Mutating a minibinder against an Allokutzneria I36 protein

The target is a peptidase inhibitor family I36 protein from Allokutzneria.

Target sequence: MRKALATGLALAFVTSGIVTGGAHAGEVTIAGYETCPAGKVCVYERWHGTGPRWEVPGCGWWELPSWIRNEVSSVRTHGNAMRLLDLADGTIVGNVRAHTSTNLASWEDDRADKVYVEC

Starting minibinder sequence: MIEFLKRQIAEVKNDFIRELLEDLLKTYQEEGDRVFAYRLKNLMNSVLGIGDYDAYDALEEVEKEFLQ

In silico complex, binder last:
Amino acid sequence: MRKALATGLALAFVTSGIVTGGAHAGEVTIAGYETCPAGKVCVYERWHGTGPRWEVPGCGWWELPSWIRNEVSSVRTHGNAMRLLDLADGTIVGNVRAHTSTNLASWEDDRADKVYVEC
Amino acid sequence: MIEFLKRQIAEVKNDFIRELLEDLLKTYQEEGDRVFAYRLKNLMNSVLGIGDYDAYDALEEVEKEFLQ
């Protein structure tokens, strides 16, 4: 009985871990982009698809959550291209084709507060 | 300016361009002409730099209206 209910909480953590398994521990992960689920656009706080990760909910425009706003350093795309914007400056700070895993350029790094996913 | 942007937003088909115009409208209404002009110019330069000429053309029309 304890195992079932505590496993329920642990299953929630394990399920989250399965979906994002390497990302949460991932400062030593050389290529963390695999944590981005197929078909999704993800932004990462650190280079090479590591650190905290935000999965963009869908097509169109989204504000980044406060915990990753101005912190994005790398991105992963699948079938959908994406753009990152620094709204305060009116600057596109990422223009990433579909099927791409990349660090942002130094002048793009740690600036984005909005994302556009092209569908 | 406000009515101009509202018309452009209603007419534009490109979703990326529409959101840029909506953000500019919000900027104009909430932050004033100086911030609006700064962001507009930067957006124009930025979309030109990535080769989005449709966005550039739309923003250029906004610039023309602003400078009247």

All structures and effects on binding described here are computed predictions, with no experimental measurement behind them.

What happens when the binder takes F to V at position 16, in helix 2? The mutation is predicted to be strongly deleterious, and the starting design remains the running best. The binder's F16 lies against the target's W61, R83, L85 and Y116, whereas the valine variant has no reliable placement on the target. A short, branched side chain probably cannot fill the space that the phenyl ring occupies.

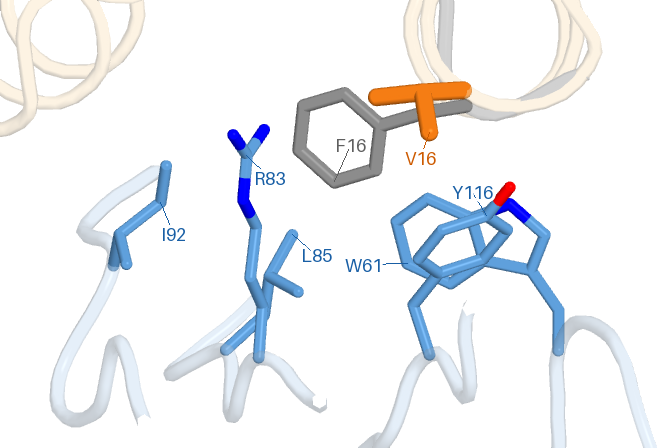
F to V at binder position 16, overlaid on the earlier pose, with the old side chain gray, the new one orange and target residues W61, R83, L85, I92 and Y116 blue. Only one of the repeated predictions is pictured each time, with dashes for its possible hydrogen bonds; some don't hold up in repeat predictions, and the text doesn't count them.

How does the binder fare with Y to H at position 38, in helix 3, and D to N at position 52, in a loop? This pair is computed to be highly unfavorable and is dropped. The binder's Y38 only grazes the target's A88 and D89, while its D52 forms a salt bridge with target R83. No dependable complex emerges after the change. Removing the charge that pairs with R83 is a plausible cause, but the two mutations are not tested separately.

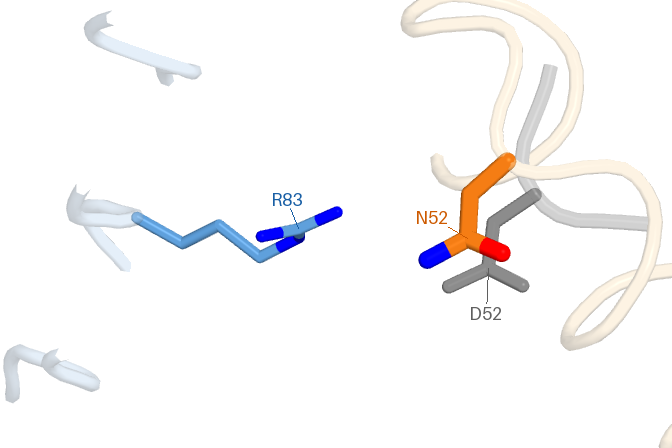
D to N at binder position 52, beside target R83.

What comes of D to E at position 23, in helix 2, together with N to R at position 42, in helix 3? The combination is predicted to be beneficial and becomes the running best. Binder E23 still rests on target L87 and, being longer than aspartate, reaches a salt bridge with target K114. Binder R42 keeps the hydrogen bond to the backbone of target D89 and the contact with G90. It adds packing and a salt bridge with D89 and a hydrogen bond to T91, though it approaches the target's positively charged R111. Either new charge pair could contribute to the gain.

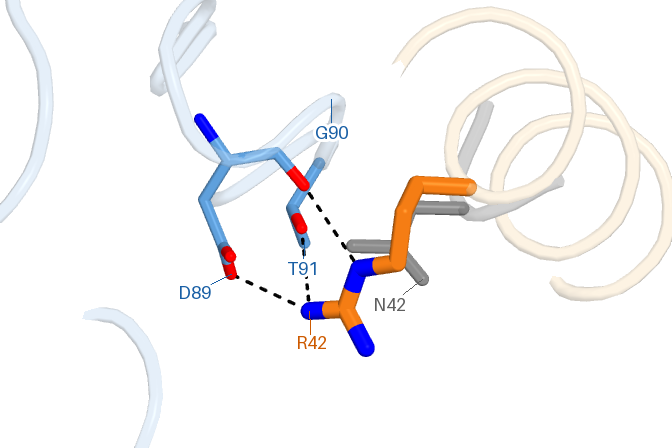
N to R at binder position 42, with target D89, G90 and T91.

What does R to G at position 39, in helix 3, do? It is predicted to be very harmful and is not kept. The binder's R39 hydrogen-bonds to the backbone of target L87 and A88, while glycine makes no lasting contact. Binder L20 also loses its packing against target W61, and binder R42 its packing against target D89 and G90. This suggests that the arginine helps to seat both helices.

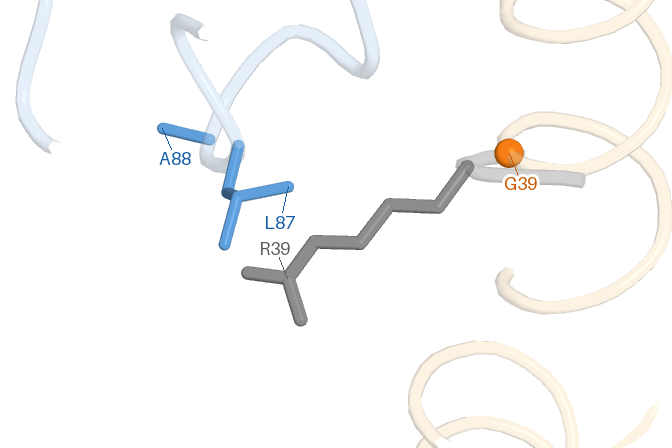
R to G at binder position 39, near target L87 and A88.

Suppose a round combines L to D at position 20, in helix 2, with L to I at position 43, in helix 3: what follows? The result is computed to be strongly unfavorable, so the running best stands. Binder L20 touches target W61, and binder L43 lies against target G90, with a hydrogen bond between their backbones. The variant cannot be placed with confidence. A carboxylate is a poor substitute for leucine beside a tryptophan, and isoleucine's branch may crowd the close backbone approach, so either could be responsible.

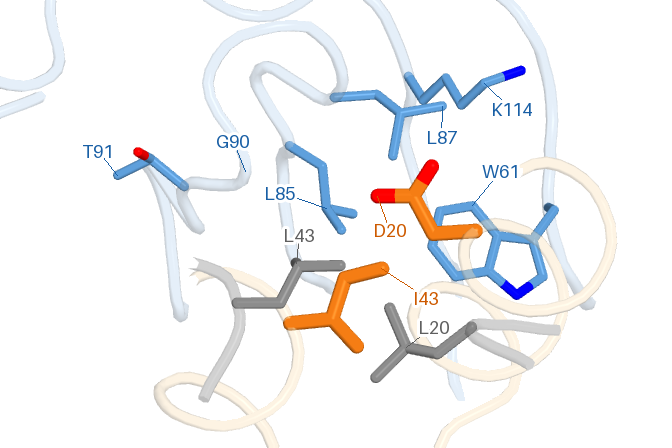
L to D at binder position 20 and L to I at position 43, overlaid on the earlier pose, with target W61, L85, L87, G90, T91 and K114.

What about L to G at position 20 with V to R at position 47, in helix 3? These mutations are predicted to be severely deleterious and are discarded. Beforehand, binder L20 meets target W61 and binder V47 just brushes target I92; afterward, the binder's position is uncertain. Glycine removes a nonpolar side chain and tends to weaken a helix, while arginine brings bulk and charge to a small nonpolar site. Both may matter.

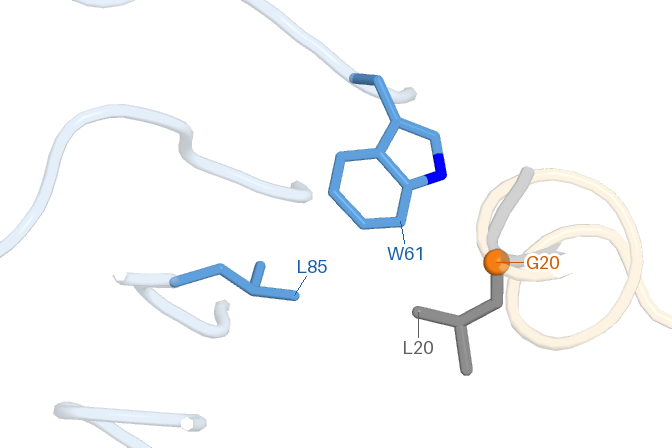
L to G at binder position 20, overlaid on the earlier pose, with target W61 and L85.

How does V to A at position 47 do on its own? It is computed to be far less favorable than the running best, and valine stays. Alanine skims target I92 just as valine does, and binder S46 even gains packing against I92. The contacts do not explain the result. Valine may support the binder's own structure next to the interface.

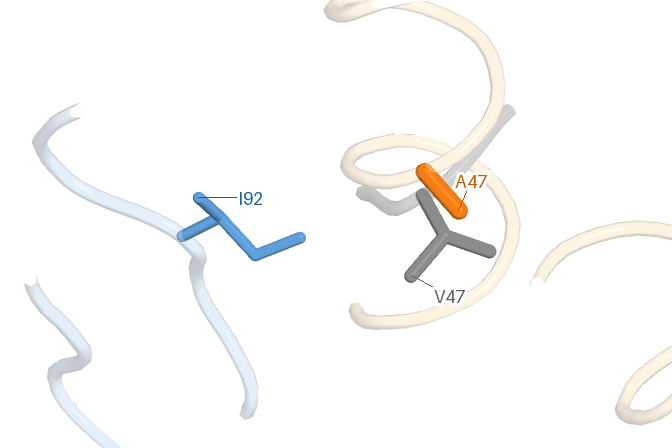
V to A at binder position 47, next to target I92.

What is the effect of D to N at position 15 and F to L at position 16, both in helix 2? The pair is predicted to be very harmful and is set aside. In the running best, binder D15 touches target Y116, and binder F16 sits among target W61, R83, I92 and Y116. The variant finds no convincing bound arrangement. Leucine is hydrophobic but lacks the flat ring, which may be the problem, although the lost charge at position 15 could also count.

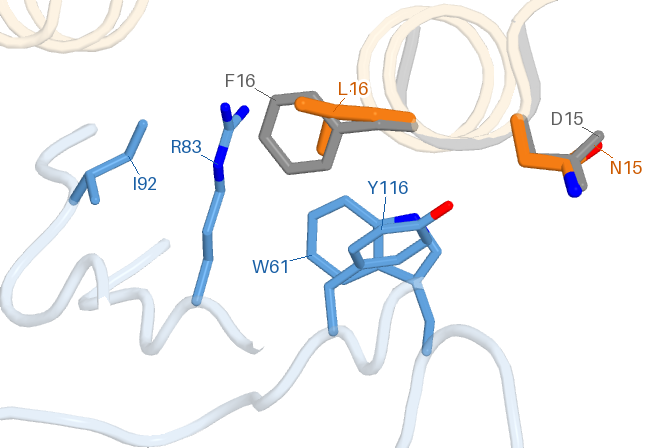
F to L at binder position 16 and D to N at position 15, overlaid on the earlier pose, with target W61, R83, I92 and Y116.

Where does R to N at position 42, paired with L to Y at position 43, lead? This round is computed to be highly unfavorable, and neither mutation is retained. Binder N42 holds on to the backbone of target D89 and touches G90, but lacks the arginine's salt bridge and its bond to target T91. Binder Y43 preserves the contacts with G90 and adds target L85, while binder S46 gains packing on target I92. The lost polar contacts or the tyrosine's bulk might outweigh these additions, but the contacts do not settle it.

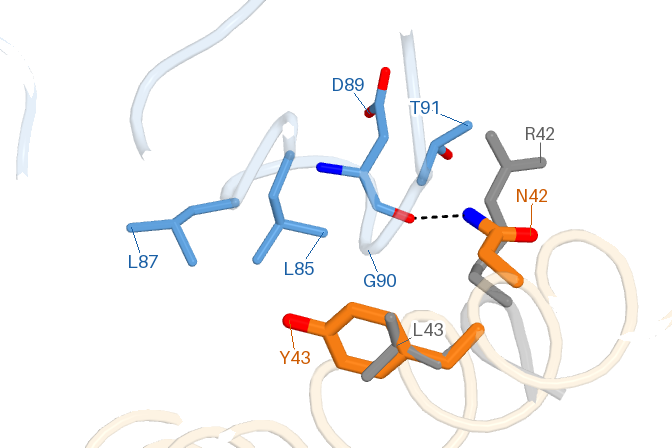
R to N at binder position 42 and L to Y at position 43, with target L85, L87, D89, G90 and T91.

What does the binder make of E to I at position 23? The mutation is predicted to be helpful and is carried into a new running best. Glutamate touches target L87 and pairs with the charge of target K114, whereas isoleucine packs against both residues. The gain comes despite losing that salt bridge and the bond from binder R39 to the backbone of target A88. Nonpolar contact with the leucine and the lysine's hydrocarbon stem is probably worth more here than a charge pair that competes with water.

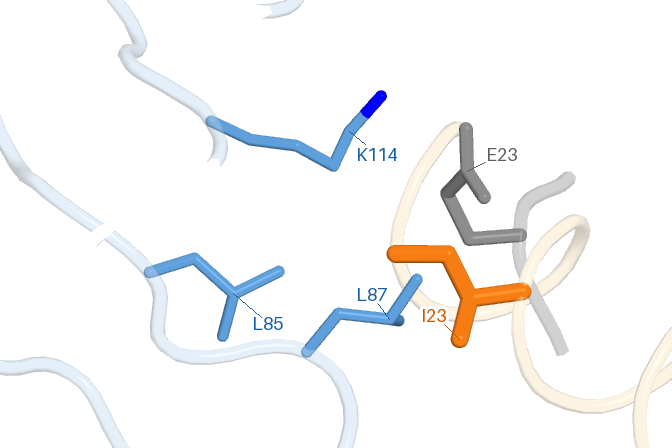
E to I at binder position 23, with target L85, L87 and K114.

How does R to P at position 39 turn out? Proline is predicted to be deleterious, so arginine remains. The hydrogen bond to the backbone of target L87 disappears, and nothing persistent replaces it. Binder R42 also loses its contacts with target G90 and T91, along with its closeness to target R111. Like glycine, proline cannot supply the arginine's side-chain hydrogen bonding, and it may also distort helix 3.

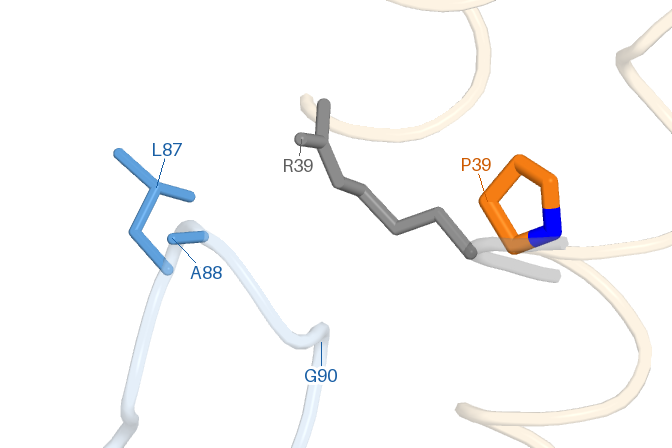
R to P at binder position 39, near target L87, A88 and G90.

What results from F to I at position 16? It is computed to be strongly unfavorable, leaving the running best unchanged. The phenylalanine contacts target W61, R83, I92 and Y116, and with isoleucine no well-defined complex is predicted. Together with the valine result, this suggests that the site needs the ring's size and shape as well as its hydrophobicity.

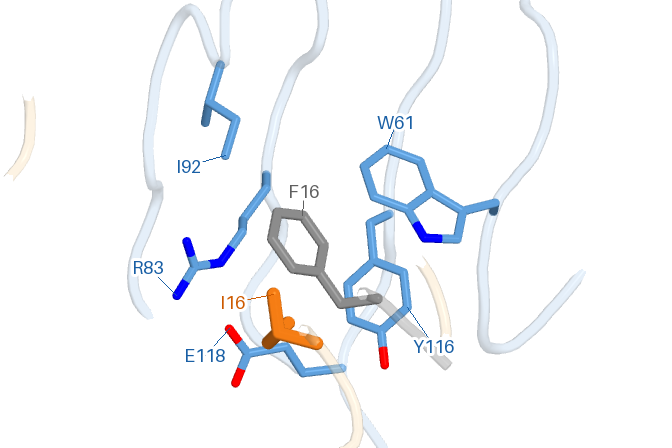
F to I at binder position 16, with target W61, R83, I92, Y116 and E118.

And what of F to H at position 16 combined with Y to R at position 38? Together they are predicted to be highly harmful, and both are dropped. Binder F16 nestles against target W61, R83, I92 and Y116, while binder Y38 lightly touches target A88 and D89. The variant has no trustworthy placement. Histidine is aromatic but smaller and more polar, so it may suit this patch poorly, though the arginine could share the blame.

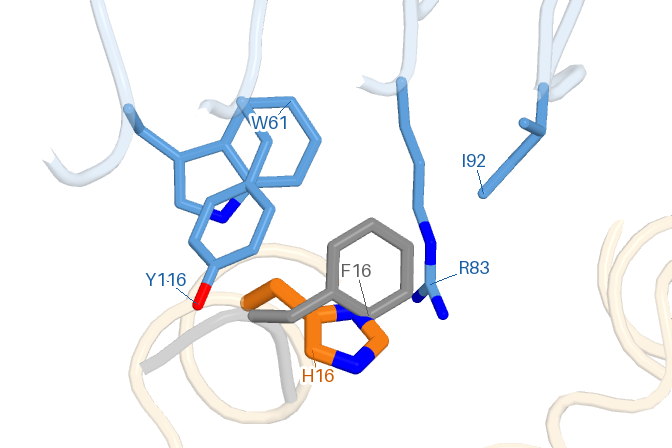
F to H at binder position 16, with target W61, R83, I92 and Y116.

What happens with S to H at position 46, in helix 3? The change is predicted to be severely deleterious, and serine is kept. Binder S46 lies against target T91 and hydrogen-bonds to the backbone of target I92. With histidine, the model cannot say where the binder sits. A residue as short as serine reaches the target's backbone only at close range, so there is probably no room for a ring.

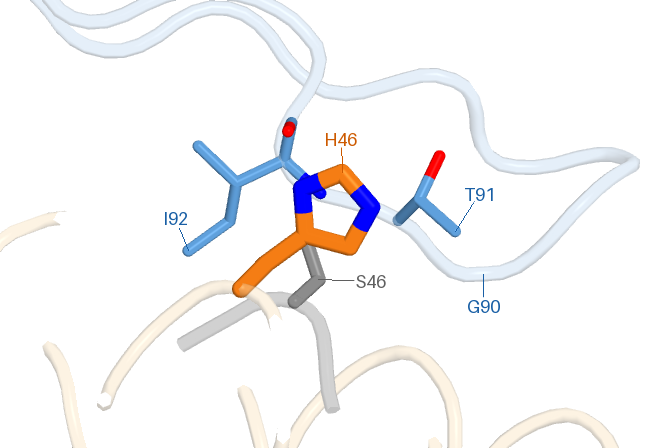
S to H at binder position 46, beside target G90, T91 and I92.

How does the design respond to V to T at position 12, in a loop, with R to N at position 42? This pair is computed to be favorable, and both mutations enter the running best. Neither residue at position 12 makes sustained contact with the target. Binder N42 keeps the bond to the backbone of target D89, giving up the arginine's other contacts with D89, G90 and T91 but also its like-charge approach to target R111. Elsewhere, binder F16 gains a backbone hydrogen bond to target W61, binder R39 regains its bond to target A88, and binder S46 gains packing on target I92. Relieved repulsion or an altered loop may let the binder settle better, but neither mutation can be credited alone.

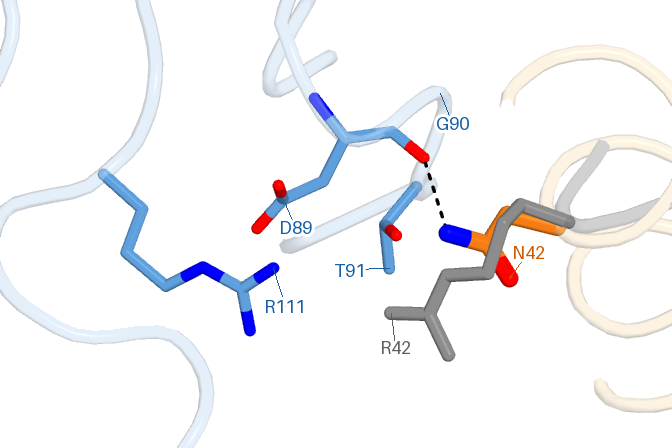
R to N at binder position 42, with target D89, G90, T91 and R111.

What do Y to W at position 38 and V to R at position 47 do together? They are predicted to be very harmful and are not adopted. Binder Y38 now packs against target D89 and hydrogen-bonds to it, while binder V47 has only a glancing contact with target I92. No reliable complex is found for the variant. Tryptophan lacks the tyrosine's hydroxyl, and arginine may disrupt packing around position 47, although it is never tested there alone.

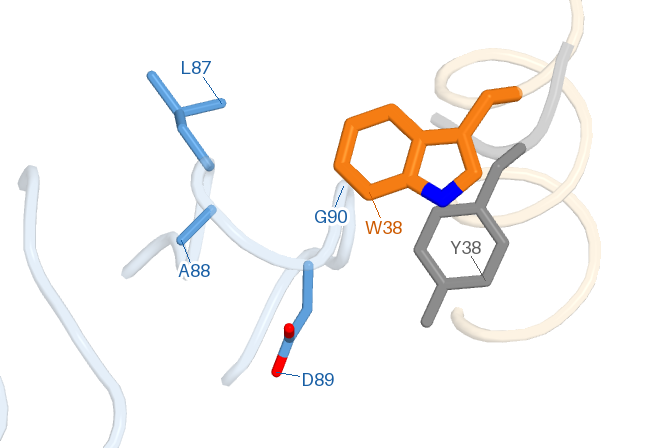
Y to W at binder position 38, near target L87, A88, D89 and G90.

What follows from D to I at position 15 and N to I at position 42? The round is computed to be strongly unfavorable, and the running best holds. Binder I15 retains a backbone hydrogen bond to target W61 and adds contact with target Y116. Binder I42 presses against target D89, G90 and T91 but loses the bond to the D89 backbone. The hydrogen bonds from binder Y38 to D89 and from binder L43 to G90 also vanish. Trading this polar network for nonpolar contact is a likely cause, though position 15 may contribute.

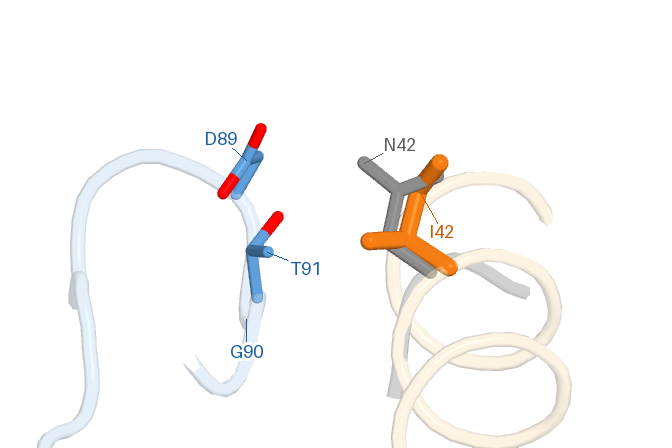
N to I at binder position 42, with target D89, G90 and T91.

How does F to L at position 16 fare alongside L to T at position 20? The combination is predicted to be highly deleterious and is rejected. Both original binder residues lean on target W61, and F16 also bonds to it through the backbone and touches target R83, I92 and Y116. The variant's placement is unresolved. Shrinking both side chains probably leaves too little nonpolar surface against the tryptophan.

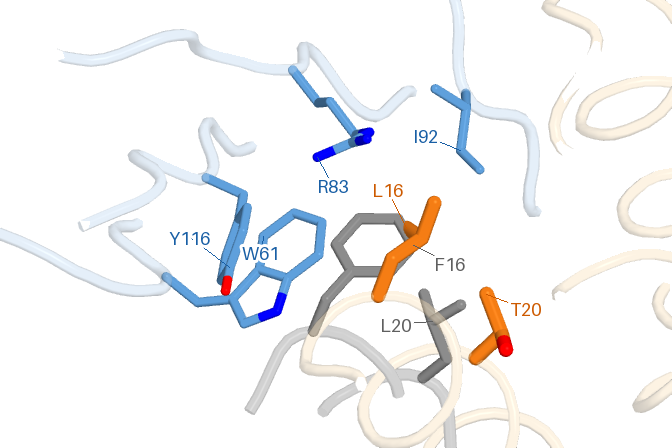
F to L at binder position 16 and L to T at position 20, with target W61, R83, I92 and Y116.

What is the outcome of E to M at position 19, in helix 2, with L to E at position 43? This pair is computed to be very unfavorable and is left out. Binder E19 packs against target W61 and K114 and forms a salt bridge with the lysine, while binder L43 meets target G90 through packing and a backbone hydrogen bond. No credible bound arrangement remains. Methionine gives up the charge pair, and glutamate puts a charge at a close contact near target D89, so either could be costly.

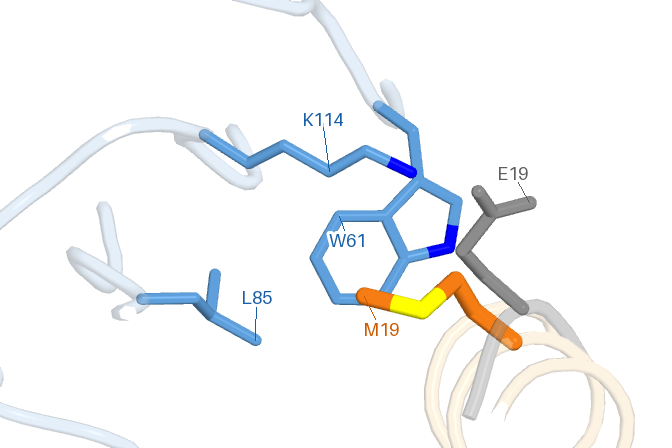
E to M at binder position 19, with target W61, L85 and K114.

The best design overall comes from round 15. It differs from the start by V to T at position 12 and D to I at position 23, since position 42 has returned to asparagine. It is computed to be far more favorable than the starting design, and its interface is predicted with confidence.

Final minibinder sequence: MIEFLKRQIAETKNDFIRELLEILLKTYQEEGDRVFAYRLKNLMNSVLGIGDYDAYDALEEVEKEFLQ

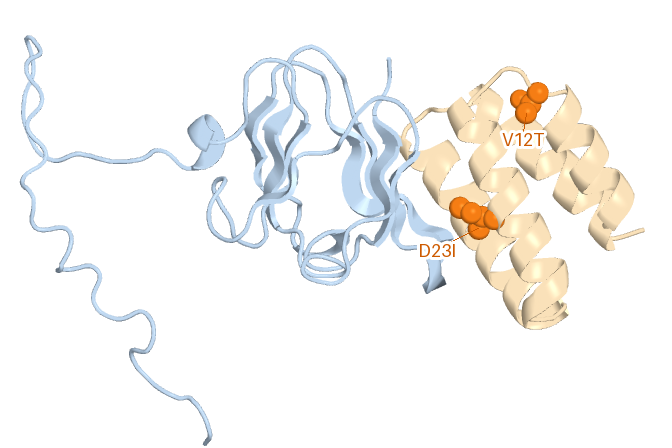
The whole final complex, with the target pale blue, the binder pale orange and the side chains that differ from the start shown as orange spheres.

On binder helix 2, the predictions favor a largely nonpolar face. Phenylalanine at position 16 fits among target W61, R83, I92 and Y116, and every variant that replaces it fares far worse. Leucine at position 20 covers target W61, and glutamate at position 19 pairs with target K114, though the evidence for both comes from double mutations. At position 23, isoleucine against target L87 and K114 is preferred to glutamate, even at the cost of a salt bridge.

On helix 3, the predictions favor hydrogen bonds and a close fit along the target's stretch from L87 to I92. Single mutations support arginine at binder position 39, a small serine at position 46 and valine at position 47, despite the valine's slight contact. Paired mutations point, less firmly, to tyrosine at position 38, a hydrogen-bonding side chain such as asparagine at position 42, leucine at position 43 and, in the loop, aspartate at position 52 facing target R83. The changes to avoid, by these predictions, are smaller or more polar residues at positions 16 and 20, glycine or proline at position 39, bulk at position 46, and added packing that comes at the expense of hydrogen bonds to the target's backbone.